The starting design is a nanobody that sits across a helix and a neighbouring strand of its target, the ribosomal processing cysteine protease Prp from Clostridia.

Target sequence: MVRVEIFEDDAGRIAAFQVEGHAGFGESGEDLVCAAVSVLTQTAVLGLEHHLDASPEVEVDKGRLRCTLPVLTVKNAERAEVILRTMYLGLMAIAENYDQYIQVKMRRWTGC

Starting nanobody: EVQLVESGGGLVQAGGSLRLSCVASGIGAIIIMMAWYRQPPGNERDWVATILLKYINYADSVKGRFTVSRDNAKNTLYLQMNSLEPEDTATYYCWDDLHQIWGQGTLVTVSS

Residues are numbered sequentially along each chain, not by an antibody scheme. The binder's CDR2 lies between the target's helix residues V45, L46 and E49 and its strand residues V58, V60 and L65. CDR1 meets target Q42, while CDR3 runs along target C34, A35, S38 and V39. Framework residues touch the target loops around G24 and K62.

All structures and binding outcomes here are computed, not measured. Each candidate carries one or more substitutions in the binder and is compared with the parent, the best design up to that point.

## Asparagine at 55

What does Y55→N do in CDR2? Predicted affinity falls. The tyrosine packs against target E49 and V58 and hydrogen-bonds to E49 and the backbone of P56. Asparagine only grazes V58 and V60, and binder K54 loses its hydrogen bond to target S55. The new side chain is polar but probably too short to span the same gap.

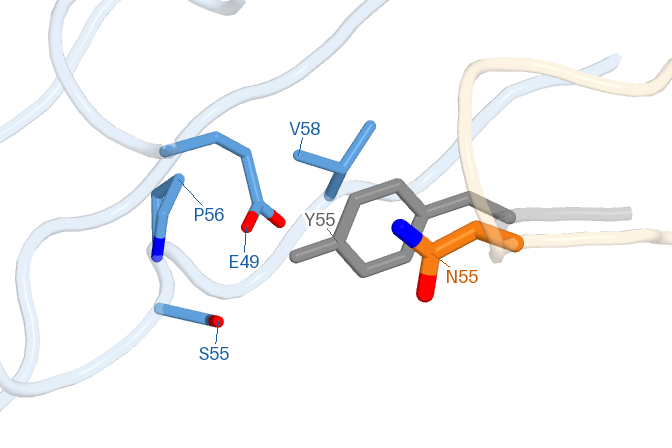
Y55→N near target E49, S55, P56 and V58, with the old side chain gray, the new one orange and the target's residues blue. Throughout, dashed lines are the polar contacts of just the one model drawn; a bond that most other predictions lack is treated as absent in the text.

## Valine at 98

How does L98→V fare in CDR3? It brings a predicted gain. Both side chains rest on target V39, so the contacts do not explain the difference, though the more compact valine may fit the helix surface more easily. V98 is carried forward in the new parent.

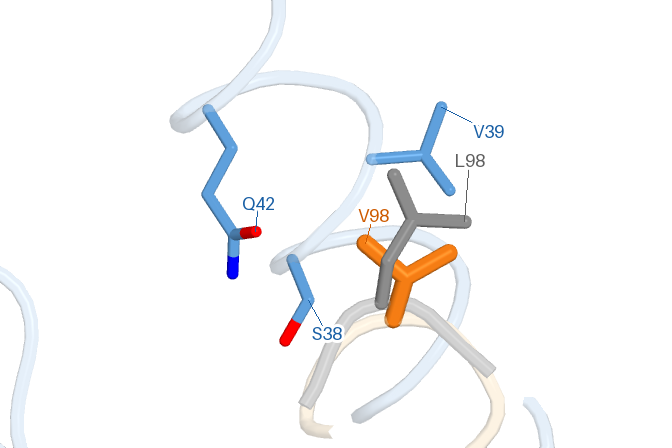
L98→V beside target S38, V39 and Q42.

## Positions 52, 55 and 101

What follows from L52→P + Y55→E + I101→K? The candidate scores far below the parent, and its placement on the target is uncertain. In the parent, L52 packs against target V60 and L65, Y55 bonds to target E49, and I101 in CDR3 has no lasting contact. Proline could distort CDR2, and glutamate could repel E49, but neither effect is isolated.

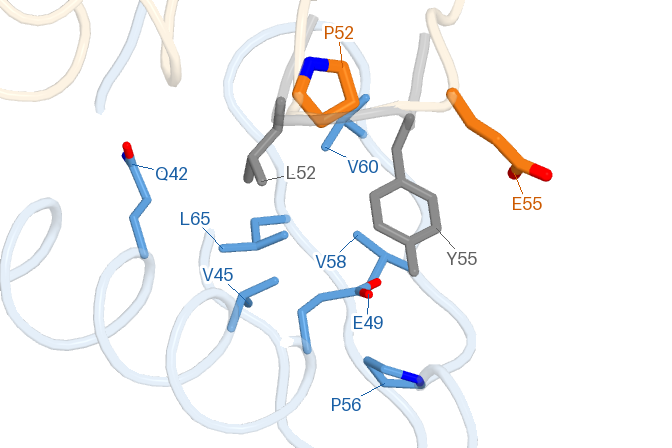
Y55→E and L52→P laid onto the parent's pose, among target Q42, V45, E49, V58, V60 and L65.

## Arginine at 52

What happens with L52→R? Predicted affinity falls sharply, and no reliable binding arrangement emerges. The leucine lies against the nonpolar target residues V60 and L65, which are likely to be poor surroundings for a long, charged side chain.

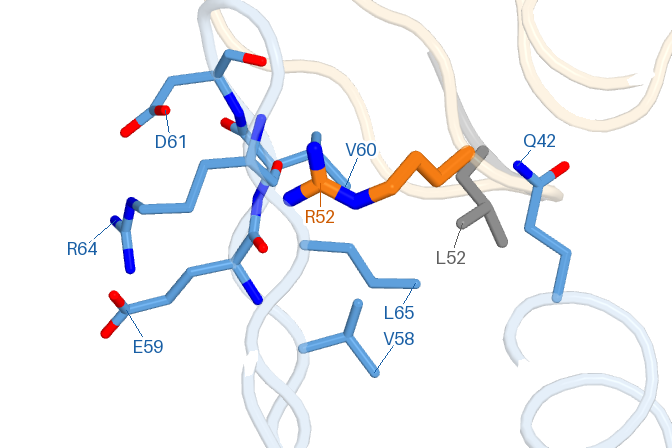
L52→R laid onto the parent's pose, near target Q42, V58, V60 and L65.

## Isoleucine at 52

And the isomer swap L52→I? This gives a large predicted loss. Isoleucine keeps target L65 but trades V60 for Q42. Elsewhere, binder L53 picks up target V45 and binder V98 leaves target V39. Since the two isomers are similarly nonpolar, shape seems to matter: branching next to the backbone may keep isoleucine from reaching V60.

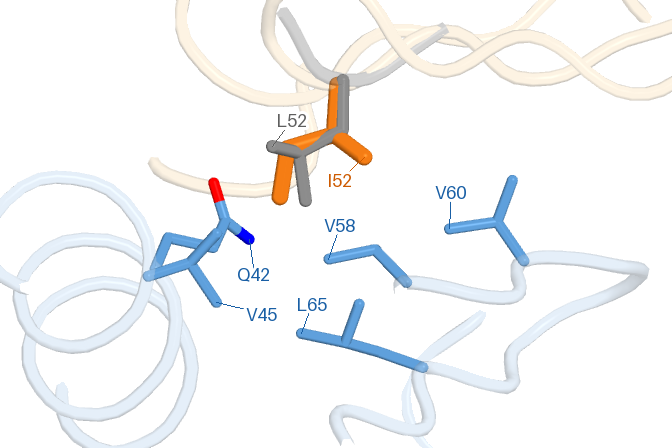
L52→I among target Q42, V45, V58, V60 and L65.

## Positions 50, 55 and 101

Where does T50→L + Y55→V + I101→Q land? It scores far below the parent. The model cannot place it with confidence, so its new contacts are unknown. Leucine adds bulk where T50 in CDR2 meets target V60, and valine cannot make the tyrosine's hydrogen bonds to target E49 and P56. Either may contribute, and the substitution at 101 cannot be excluded.

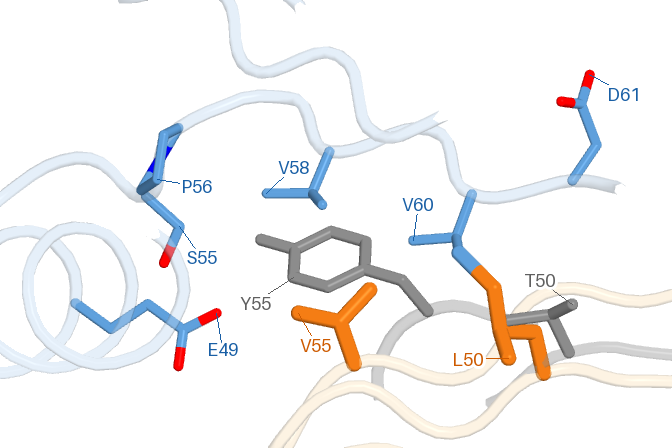
Y55→V and T50→L near target E49, P56, V58, V60 and D61.

## Methionine at 53

What is the effect of L53→M in CDR2? Predicted affinity is essentially unchanged. Methionine lies against target L46 and E49 just as leucine does, and binder T50 adds a contact with target D61. This patch of helix appears to accept either medium-sized nonpolar side chain. The parent keeps L53.

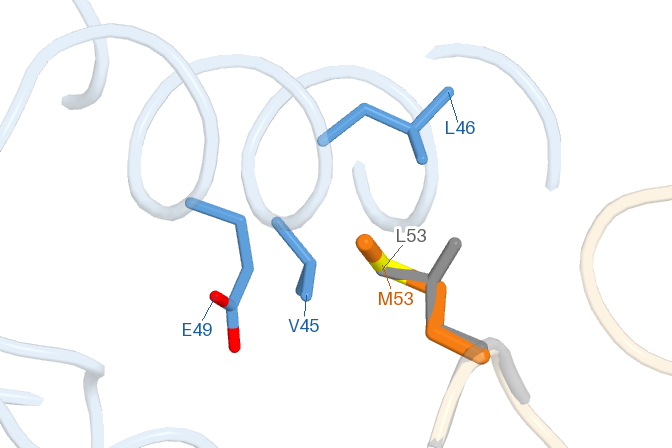
L53→M beside target V45, L46 and E49.

## Isoleucine at 55

How does Y55→I compare with the parent? The predicted loss is large, and the complex has no dependable pose. Isoleucine lacks both the ring that lies against target E49 and V58 and the hydroxyl available to E49 and the P56 backbone. Together with the asparagine result, this suggests that neither polarity nor nonpolar bulk alone replaces tyrosine.

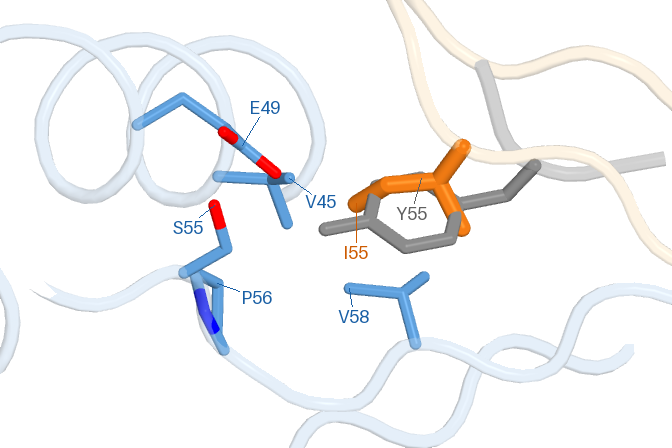
Y55→I near target V45, E49, S55, P56 and V58.

## Positions 50, 52 and 97

What comes of T50→V + L52→Y + D97→Q? Predicted affinity falls steeply. V50 keeps target V60 and adds D61. Y52 retains V60 and L65, extends to Q42 and V45, and hydrogen-bonds to the Q42 backbone.

In CDR3, however, D97 has side-chain hydrogen bonds to target H22, S38 and Q42, whereas glutamine bonds only to S38. Binder I32, M33 and L53 also lose packing against target L46, Q42 and E49, respectively. Disrupting the aspartate's network is a plausible cause, though the three substitutions cannot be separated.

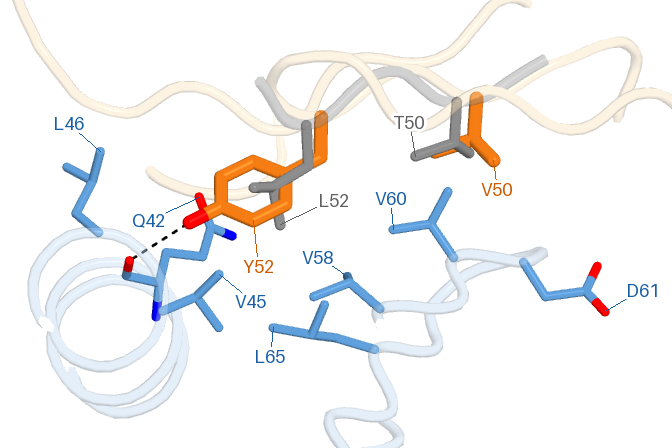
L52→Y and T50→V among target Q42, V45, V60, D61 and L65.

## Glycine at 54

What does K54→G change in CDR2? The candidate scores below the parent. Lysine hydrogen-bonds to target S55, while glycine has no persistent contact, and binder V98 also slips off target V39. The cost may come from the missing bond or from the extra flexibility that glycine gives the loop.

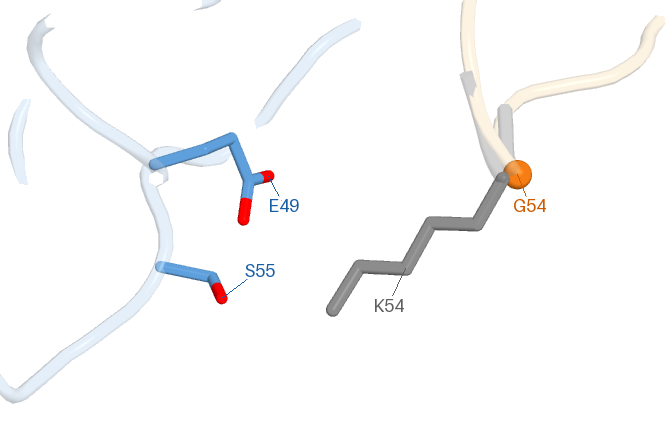
K54→G near target E49 and S55.

## Positions 53, 55 and 100

How does L53→F + Y55→F + Q100→A turn out? The result is a large predicted loss. F53 keeps target L46 but shifts from E49 toward Q42 and V45. F55 still packs against E49 and V58 but, having no hydroxyl, loses the hydrogen bonds. In CDR3, Q100 rests on target C34 and A35, whereas alanine only brushes D31.

Binder Y37 and L52 gain contacts with target K62 and Q42, but CDR1 loses packing on the helix and D97 loses its backbone bond to target S38. The outcome fits a role for the tyrosine hydroxyl without isolating it.

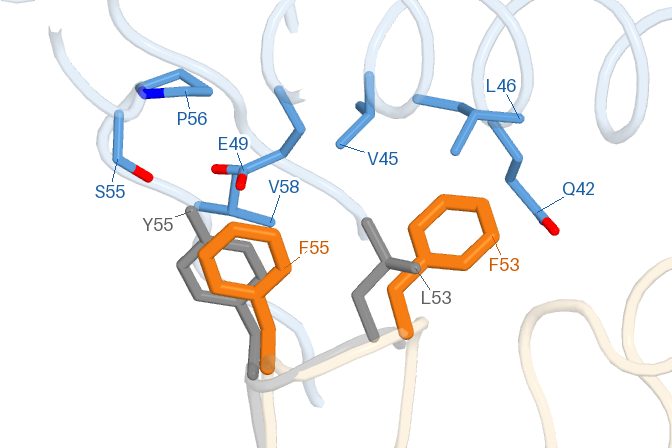
Y55→F and L53→F near target Q42, V45, L46, E49, P56 and V58.

## Serine at 95

What about W95→S in CDR3? Predicted affinity drops a long way. Tryptophan packs against A23 in a target loop, while serine makes no sustained contact, and binder I32 loses target L46. The large ring probably fills space against that loop and may also support the binder's own loops.

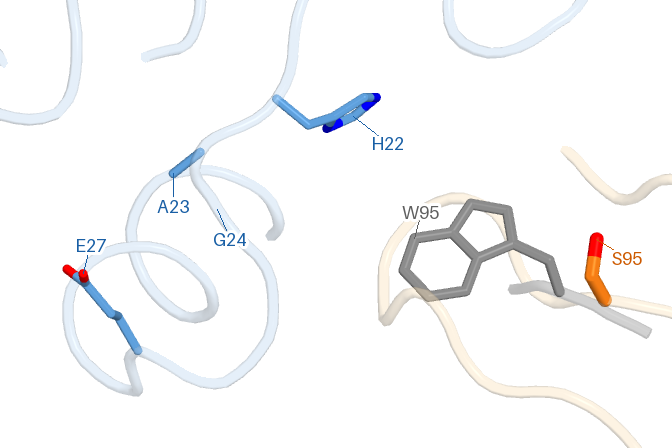
W95→S near target H22, A23, G24 and E27.

## Methionine at 52

How does the design respond to L52→M? It scores about level with the parent, which keeps L52. Methionine holds target V60 and L65 and also reaches Q42 and V45, while binder V98 loses target V39. Unlike isoleucine, this flexible, unbranched chain preserves the V60 contact, which may be why it is tolerated.

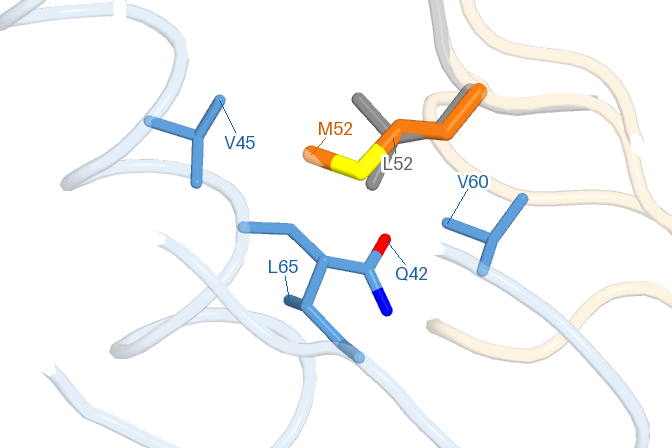
L52→M among target Q42, V45, V60 and L65.

## Positions 52, 53 and 56

What does L52→F + L53→M + I56→T produce? Predicted affinity rises. F52 keeps target V60 and L65 and adds Q42, V45 and V58, bridging helix and strand. M53 stays on L46 and E49, and T56, like the isoleucine before it, only skims V60. Binder Y55 loses its packing against target E49 but keeps the hydrogen bond.

L53→M makes little difference alone, so fuller packing by phenylalanine is an attractive explanation, but no candidate isolates it. The earlier ring here, tyrosine, carries a hydroxyl and comes with different accompanying substitutions. F52, M53 and T56 all pass into the new parent.

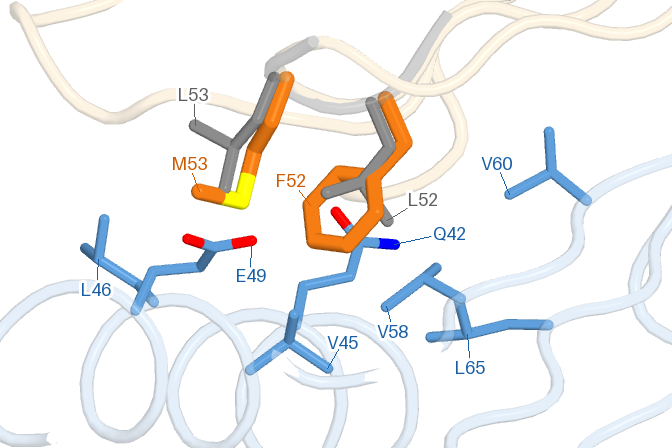
L52→F and L53→M among target Q42, V45, L46, E49, V58, V60 and L65.

## Positions 55, 56 and 100

Where does Y55→L + T56→V + Q100→N leave the design? It scores far below the parent, with no trustworthy placement on the target. Leucine cannot supply the tyrosine's hydrogen bonds to target E49 and P56, and asparagine shortens the side chain that meets target C34 and A35. T56 has little contact to lose. Earlier results make position 55 the likeliest cause, though it is not tested alone here.

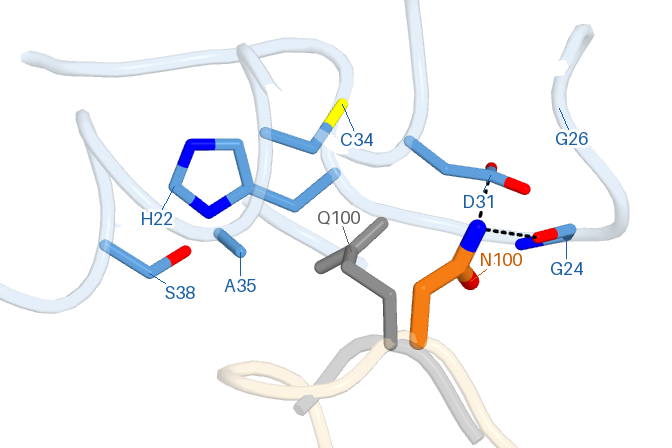
Q100→N near target H22, G24, D31, C34, A35 and S38.

## Tyrosine at 32

What does I32→Y do in CDR1? There is a predicted gain. In this parent, isoleucine makes only a glancing contact with target Q42. Tyrosine packs against Q42 and L46 and hydrogen-bonds to T43, so its ring and polar tip seem well matched to this partly polar helix face. Binder V98 also gains target S38, while F52 gives up target V58 and D97 loses its backbone bond to target S38. Y32 is carried forward.

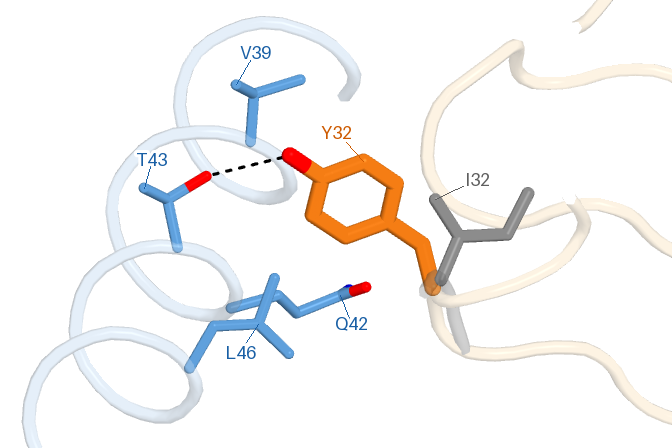
I32→Y beside target V39, Q42, T43 and L46.

## The final design and its target

The best design overall carries I32→Y + L52→F + L53→M + I56→T + L98→V. Its predicted affinity is far above that of the start, and its interface is modelled with confidence.

Final nanobody: EVQLVESGGGLVQAGGSLRLSCVASGIGAIIYMMAWYRQPPGNERDWVATIFMKYTNYADSVKGRFTVSRDNAKNTLYLQMNSLEPEDTATYYCWDDVHQIWGQGTLVTVSS

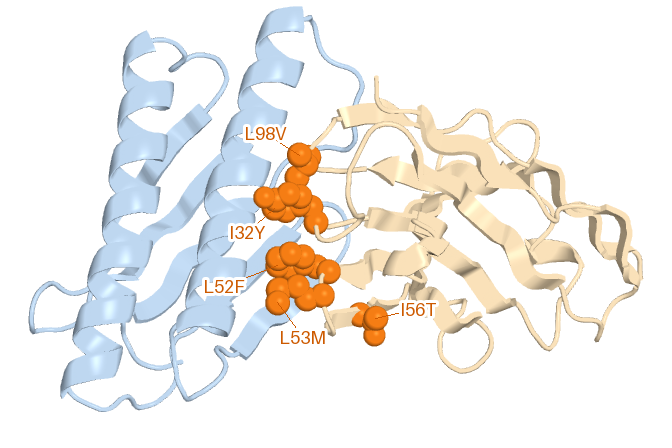
The whole final complex, with the target pale blue, the binder pale orange and the side chains that differ from the start as orange spheres.

The predictions favor a binder that fills the nonpolar patch between the target's helix and strand and makes hydrogen bonds around it. At binder position 52, facing target V45, V60 and L65, leucine and methionine do about equally well, and phenylalanine features in the best design. Position 53 takes leucine or methionine against target L46 and E49. Tyrosine is favored at 55, where it links target E49, P56 and V58, and at 32, where it meets target Q42, T43 and L46.

In CDR3, the predictions favor a bulky tryptophan at 95 against target A23 and a compact valine at 98 against target V39. The best design also keeps D97 bonded to target S38 and Q42, and Q100 against target C34 and A35, though neither is varied alone. Binder M33, W47, T50, N57 and W102 complete the modelled interface.

The predictions argue against arginine or isoleucine at 52, glycine at 54 and serine at 95. They also argue against giving up Y55, since every candidate that replaces it scores below its parent.